# Antibody Fv replacements against a polyketide synthase

Target, a polyketide synthase from Actinomycetes: MLSAIVVNRMEPRYADRVAGLFADLDATDFPARMGTRRRELFAFDGVYLHIQDFPDSDGLAVIDEAWRDADPRFVKICADLTPIVPPYDDTCVAHEDHIAVRSYAWEQS

Starting Fv, numbered sequentially along each chain: VH: EVQLVQSGAEVKKPGSSVKVSCKASGGTFLMLNISWVRQAPGQGLEWMGGIIPIFGKTNYAQKFQGRVTITADESTSTAYMELSSLRSEDTAVYYCARSFPSRPGEIDSWGQGTLVTVSS VL: NFMLTQPHSVSESPGKTVTISCTRSSGDIRLRSVYWYQQRPGSAPTTVIYRNDKRASGVPDRFSGSIDSSSNSASLTISGLKTEDEADYYCQSSGSRIKLIVFGGGTKLTVL

Predicted starting complex, target first:
């Protein structure tokens, strides 16, 4: 299982709205079609974390395919989030810039 | 399949500007990254900048900062590159190129190219 | 920033194997994917190799890409060389946090 972690800014007042947008998406079959097994959203003092777990794939490869497929539901949520979940800072100019790099992993056997 | 169709060749005088268009057909334009790459006669490929329409973000190569403006019009699925203060060394074929925001360096489609000739 | 250095030209006979190198001047070449493009005269470039070693659709399996971390370089290898392979070849990669697309200087492949 591989996780993709997306990092952005988000004013705390938007947390419930963002959760609602993903809840509406997750009520459809889109997460199953994309391959998302689990989604978690975290907010900490204006920092937004979006964690997705993919059971059988590299998370970046799955996200690549979602952008290429451009399912109307994916397009819609990307558009809805853009004005309320802005880039982490001025150096983040593309989606790739928001994806955290795993620097360590350990798992109890 | 996505196709990128560019505007026709142009002849310009030094000091003027040129605006090249790139229409993307097929796929969802908002979800693309469009880059502009030029090639002077007998020379290599040179990246000028790009735009990701859904984010409204542009990046410009330092060499062209201040002279190049890249825009997008979602309603027509068209990206534009405008280069100002043209000089003879700006004579080149200008390409648009498509990628996706997850991997903006992964070009998978090229426009046919637009020859811009700058002469007095 | 960084540069990608390619030989200006290479040549080889039909049926033989040629390798075109692409050396990155700074930063670990493994941290950003390398892409290879073929350009015939008068035509737009077309992708041959993406993500270091994957062939684009329709590209013959005699084309292959590789990474050599010890020399900080990538290579495009064409086996069973054919006259239709005569073209200019460019490598391309990017920097770590910038959407800066950097092309190598290009290599003219001549098939004699």
């Amino acid at each position: 299982m591989l996780s993709a972690i997306v990092v952005n800014r988000m004013e705390p007042r938007y947390a419930d709205r963002v959760a609602g947008l993903f809840a509406d998406l997750d009520a459809t079959d889109f997460p199953a079609r994309m391959g998302t097994r689990r989604r978690e959203l975290f907010a900490f003092d204006g920092v937004y974390l979006h964690i997705q777990d993919f059971p059988d794939s590299d998370g970046l490869a799955v996200i690549d395919e979602a952008w290429r497929d451009a399912d109307p539901r994916f397009v819609k949520i990307c558009a809805d989030l853009t004005p309320i979940v802005p880039p982490y800072d001025d150096t983040c100019v593309a989606h790739e810039d928001h994806i955290a790099v795993r620097s360590y992993a350990w798992e109890q056997s | 399949e996505v196709q990128l169709v560019q505007s026709g060749a142009e002849v310009k005088k030094p000091g003027s500007s040129v605006k090249v268009s790139c229409k993307a057909s097929g796929g969802t334009f908002l979800m693309l990254n469009i880059s502009w790459v030029r090639q002077a006669p007998g020379q290599g490929l040179e990246w000028m900048g790009g735009i990701i329409p859904i984010f409204g973000k542009t990046n410009y190569a330092q060499k062209f900062q201040g002279r190049v403006t890249i825009t997008a019009d979602e309603s027509t699925s068209t990206a534009y590159m405008e280069l100002s203060s043209l000089r003879s060394e700006d004579t080149a074929v200008y390409y648009c190129a498509r990628s996706f925001p997850s991997r903006p360096g992964e070009i998978d489609s090229w426009g046919q190219g637009t020859l811009v000739t700058v002469s007095s | 920033n960084f540069m990608l250095t390619q030989p200006h030209s290479v040549s080889e006979s039909p049926g033989k194997t040629v390798t075109i190198s692409c050396t990155r001047s700074s930063g670990d070449i493994r941290l950003r994917s390398v892409y290879w493009y073929q350009q015939r005269p008068g035509s737009a470039p077309t992708t041959v190799i993406y993500r270091n070693d994957k062939r684009a659709s329709g590209v013959p399996d005699r084309f292959s890409g590789s990474i050599d971390s010890s020399s900080n370089s990538a290579s495009l290898t064409i086996s069973g060389l054919k006259t239709e392979d005569e073209a200019d070849y460019y490598c391309q990669s990017s920097g770590s946090r910038i959407k800066l697309i950097v092309f190598g200087g290009g290599t003219k492949l001549t098939v004699l």

All structures and outcomes here are computed predictions, plausible but unverified by measurement.

## Round 1

In terms of binding the target, heavy-chain F55Y is predicted to leave the Fv about on par with the reference, which remains the starting design. Phenylalanine rests against target W67, A94 and H95, whereas the more polar tyrosine only grazes W67, T82 and H95. That packing appears dispensable.

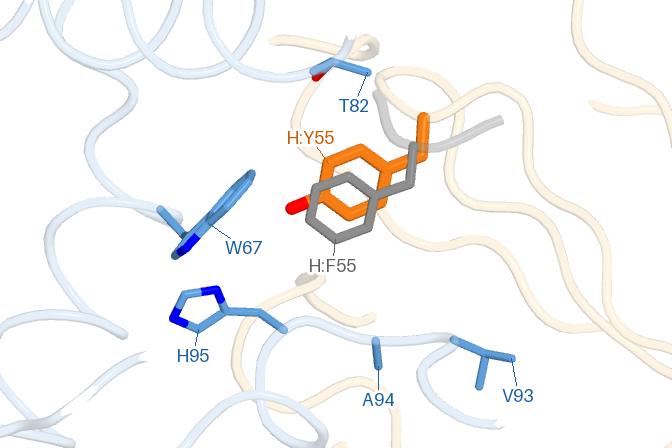
Heavy-chain F55Y (old side chain gray, new orange) with target W67, T82, A94 and H95 (blue). Only one of the repeated predictions is pictured each time, with dashes for its possible hydrogen bonds; the discussion ignores those that don't recur across predictions.

## Round 2

Under heavy-chain M31F+R103H, predicted affinity rises, and this variant becomes the reference. Phenylalanine keeps methionine's contacts with target W67, A70, F74 and V75 and adds C78, plausibly filling this hydrophobic patch better. Histidine gives up arginine's salt bridge to target D64 but hydrogen-bonds to E96. Either replacement could be responsible.

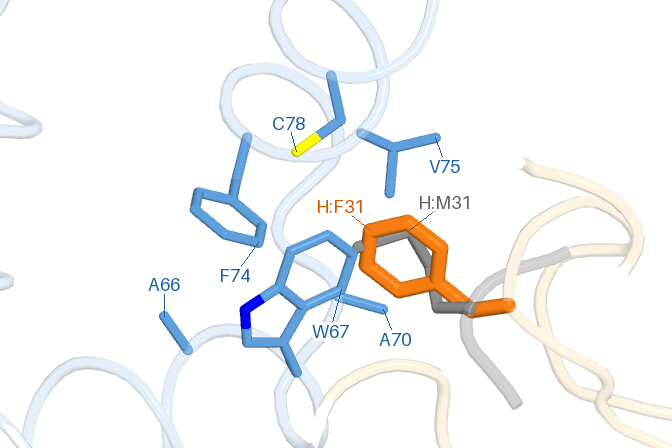
Heavy-chain M31F with target W67, A70, F74, V75 and C78.

## Round 3

By the model's reckoning, heavy-chain I54N+N59L binds more weakly than the reference and is dropped. Position 54 trades nonpolar contact with target C78 for contact with W67 and a hydrogen bond to T82, while the new leucine settles against target V93. These additions may not repay the loss of a hydrophobic side chain at 54.

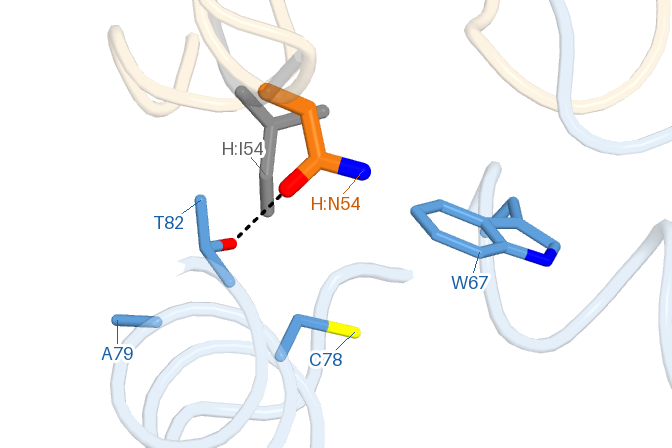
Heavy-chain I54N with target W67, C78, A79 and T82.

## Round 4

The computed outcome of heavy-chain P101G is a large loss in target engagement, so proline stays. Proline lies against target W67 and forms a backbone hydrogen bond with H95. With glycine, the model finds no reliable pose, leaving no contacts to compare. Added flexibility may unsettle CDR-H3.

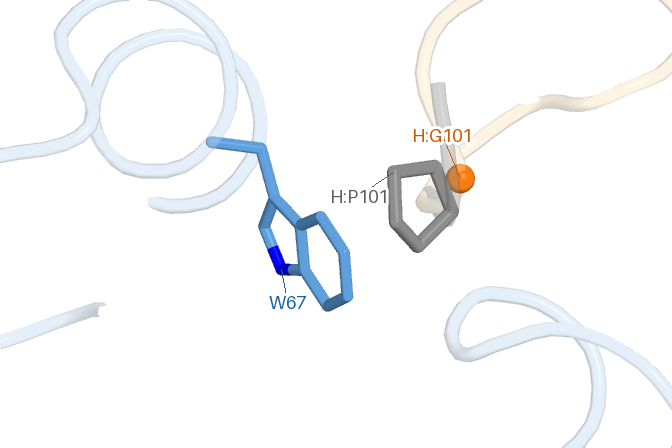
Heavy-chain P101G with target W67.

## Round 5

Flag on heavy-chain F55R+K57H: little predicted effect on affinity, so the reference stands. Position 55 shifts from target A94 and H95 to P87, and position 57 loses its faint contact with target C92. Both CDR-H2 positions seem tolerant.

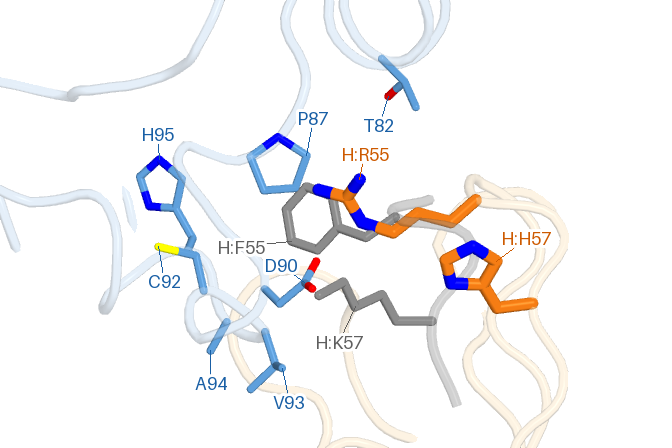
Heavy-chain F55R+K57H with target P87, C92, A94 and H95.

## Round 6

Affinity annotation (heavy-chain F55Y+S102N): predicted improvement, giving a new reference. Asparagine keeps serine's contact with target W67 and adds a hydrogen bond to D64, packing against H95 and a backbone hydrogen bond with E96. The ring at 55 moves from target A94 and H95 to T82.

The longer, polar amide is the likelier contributor, since F55Y alone changes little in round 1, though that test uses a different background.

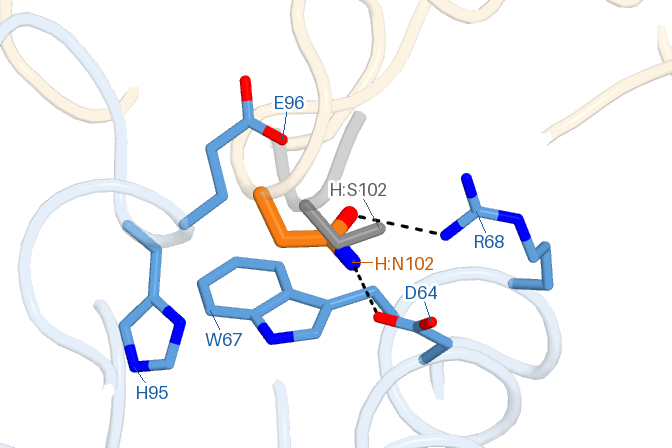
Heavy-chain S102N with target D64, W67, R68, H95 and E96.

## Round 7

Heavy-chain L30I+I54K makes the Fv far inferior to the reference in predicted binding and is discarded. Position 30 loses target V75, and position 54 leaves target C78 and A79 for T82. Heavy-chain F31 also slips off target A70 and F74. A charge beside this nonpolar patch, altered branching at 30, or both may displace the binder.

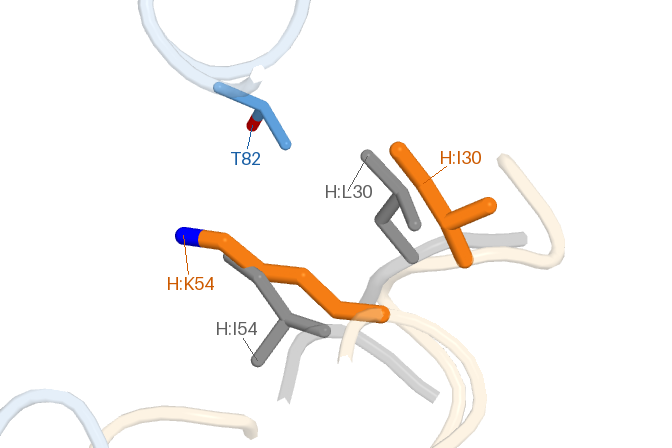
Heavy-chain L30I+I54K with target T82, the old binder overlaid on the new pose.

## Round 8

Under heavy-chain N102S+H103R, modelled affinity hardly moves, and the reference is kept. Serine retains target W67 but loses asparagine's hydrogen bonds to D64 and E96. Arginine forms salt bridges with those same acids in place of histidine's hydrogen bonds, so the two reversions may offset each other.

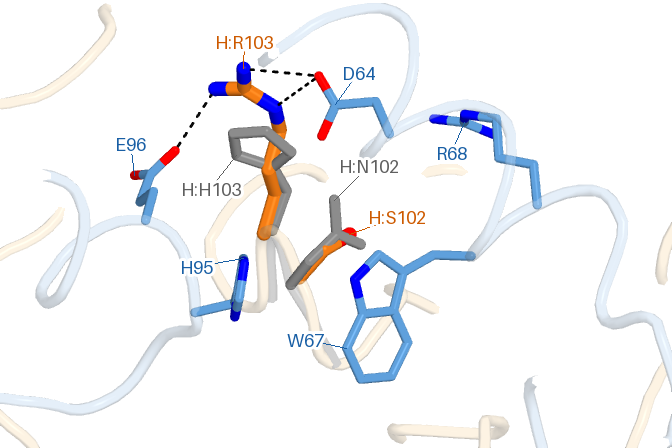
Heavy-chain N102S+H103R with target D64, W67, H95 and E96.

## Round 9

By the model's reckoning, heavy-chain Y55F+H103Q binds about as well as the reference, which stays. Either ring at 55 rests on target T82, suggesting that the hydroxyl adds little. Glutamine preserves histidine's hydrogen bond to target E96, loses the one to D64 and gains contact with H95, apparently an even exchange.

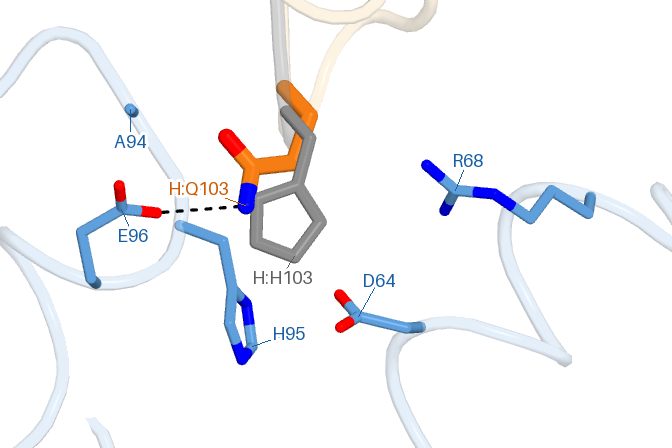
Heavy-chain H103Q with target D64, H95 and E96.

## Round 10

The predicted outcome of heavy-chain F31W+Y55Q is essentially unchanged engagement, and neither replacement is kept. Tryptophan covers the same hydrophobic patch as phenylalanine and hydrogen-bonds to the backbone of target W67. Glutamine loses tyrosine's contact with target T82 and finds no lasting partner. The patch seems to accept a larger ring.

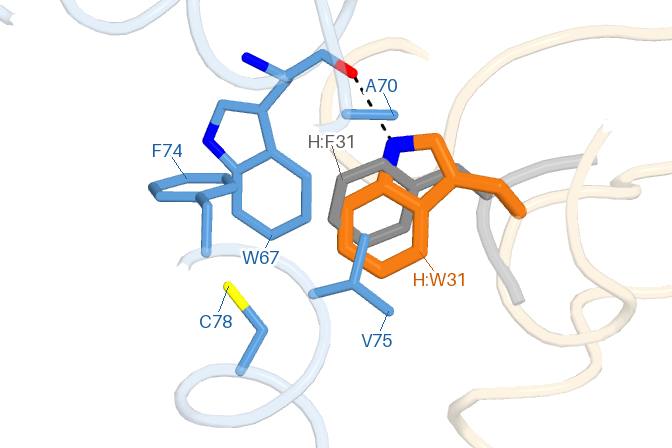
Heavy-chain F31W with target W67, A70, F74, V75 and C78.

## Round 11

Flag on heavy-chain Y55N + light-chain R32F: large predicted affinity loss, so the reference holds. Asparagine only brushes target T82, where tyrosine packs. Phenylalanine cannot keep arginine's salt bridge to target D97, although light-chain K99 takes up that acid. Given the tolerance of heavy-chain position 55 so far, losing the arginine is the likelier cause, but it is not tested alone.

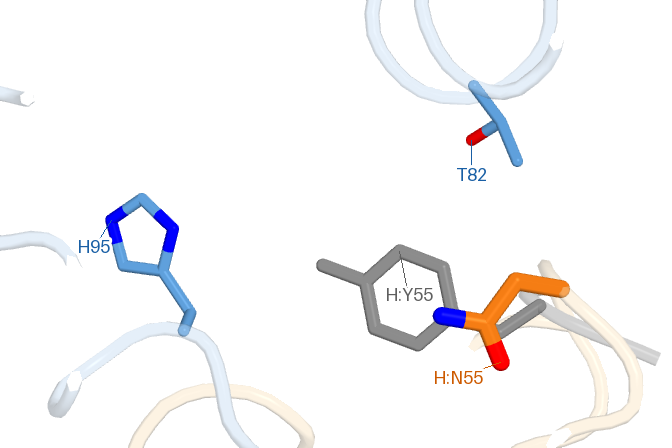
Heavy-chain Y55N with target T82 and H95.

## Round 12

Affinity annotation (heavy-chain I54L): computed improvement, and the variant becomes the reference. Leucine keeps isoleucine's contacts with target C78 and A79 and also reaches W67 and T82. Moving the branch one carbon outward probably fits this helical surface better while keeping the side chain nonpolar.

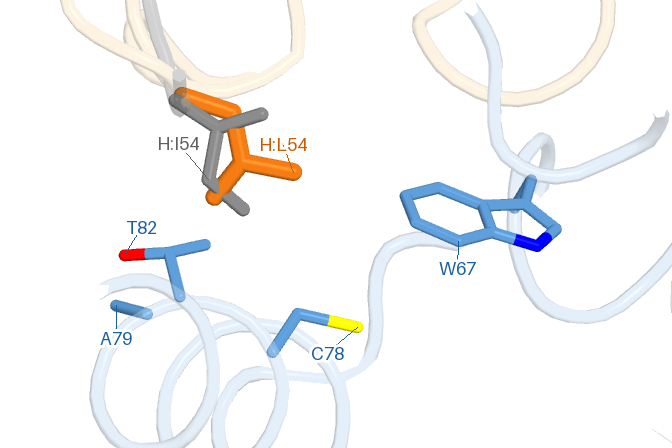
Heavy-chain I54L with target W67, C78, A79 and T82.

## Round 13

In terms of binding, heavy-chain F100Y+P101A is predicted to be inferior to the reference and is set aside. Position 100 still lies against target R68, and 101 against target W67. Elsewhere, heavy-chain E106 loses its salt bridge to target R68, and heavy-chain L30 leaves target V75, suggesting an indirect effect through loop shape.

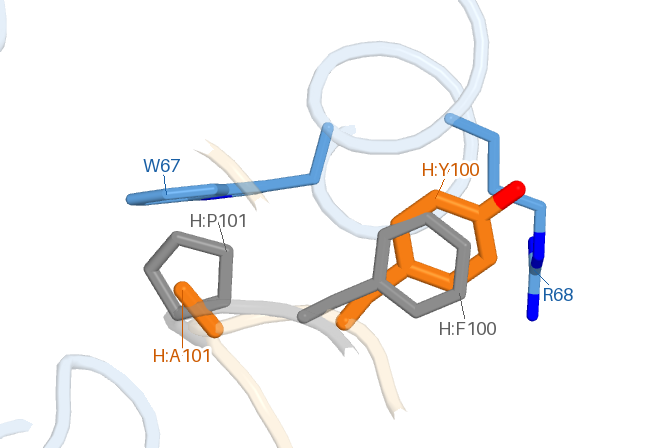
Heavy-chain F100Y+P101A with target W67 and R68.

## Round 14

Under heavy-chain P101A alone, predicted affinity falls sharply, and the reference is retained. Alanine still meets target W67, so local contacts do not explain the drop. Farther away, heavy-chain L30 loses target V75, and light-chain R32 loses its salt bridge to target D97.

As with glycine, the loop probably misses proline's rigidity. The milder loss in round 13 hints that heavy-chain F100Y partly compensates.

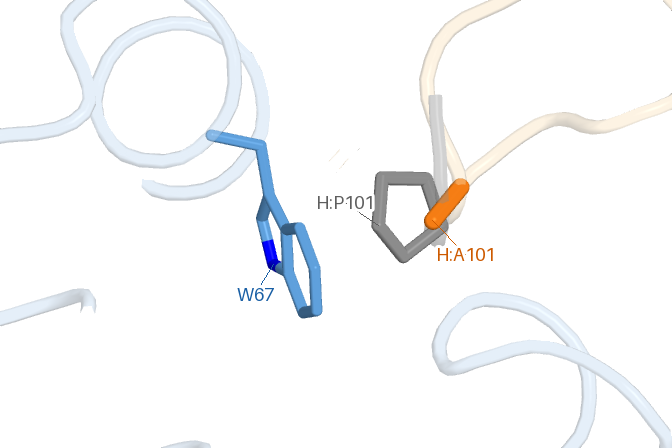
Heavy-chain P101A with target W67.

## Final design

The best design carries heavy-chain M31F+I54L+F55Y+S102N+R103H. It is predicted to bind far better than the start, with moderate confidence in the modelled interface.

Final Fv: VH: EVQLVQSGAEVKKPGSSVKVSCKASGGTFLFLNISWVRQAPGQGLEWMGGIIPLYGKTNYAQKFQGRVTITADESTSTAYMELSSLRSEDTAVYYCARSFPNHPGEIDSWGQGTLVTVSS VL: NFMLTQPHSVSESPGKTVTISCTRSSGDIRLRSVYWYQQRPGSAPTTVIYRNDKRASGVPDRFSGSIDSSSNSASLTISGLKTEDEADYYCQSSGSRIKLIVFGGGTKLTVL

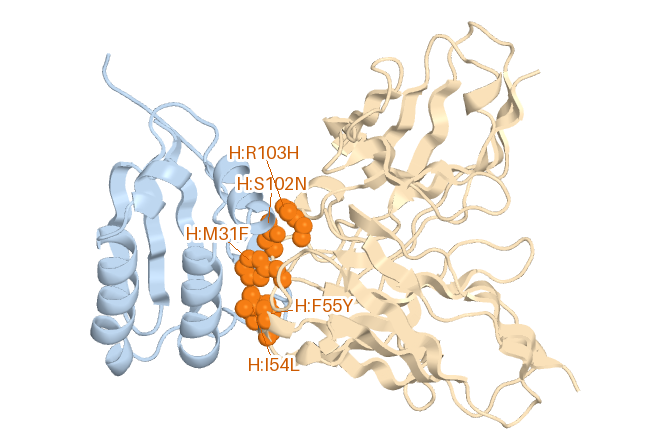
The final complex, with the target pale blue, the binder pale orange and side chains that differ from the start as orange spheres.

## What the predictions favor

On the target's hydrophobic surface around W67, F74, V75 and C78, the predictions favor an aromatic ring at heavy-chain 31 and leucine at heavy-chain 54. Proline at heavy-chain 101, against target W67, is the clearest preference.

Target D64 and E96 suit polar partners at heavy-chain 102 and 103, such as asparagine and histidine, with serine and arginine doing about as well. The favored design also keeps salt bridges from heavy-chain E106 to target R68, light-chain R51 to target D64, and light-chain R32 to target D97. Heavy-chain 55 is comparatively permissive.

The predictions argue against glycine or alanine at heavy-chain 101. Less firmly, because the evidence comes from paired replacements, they disfavor polar or charged side chains at heavy-chain 54 and removal of light-chain R32.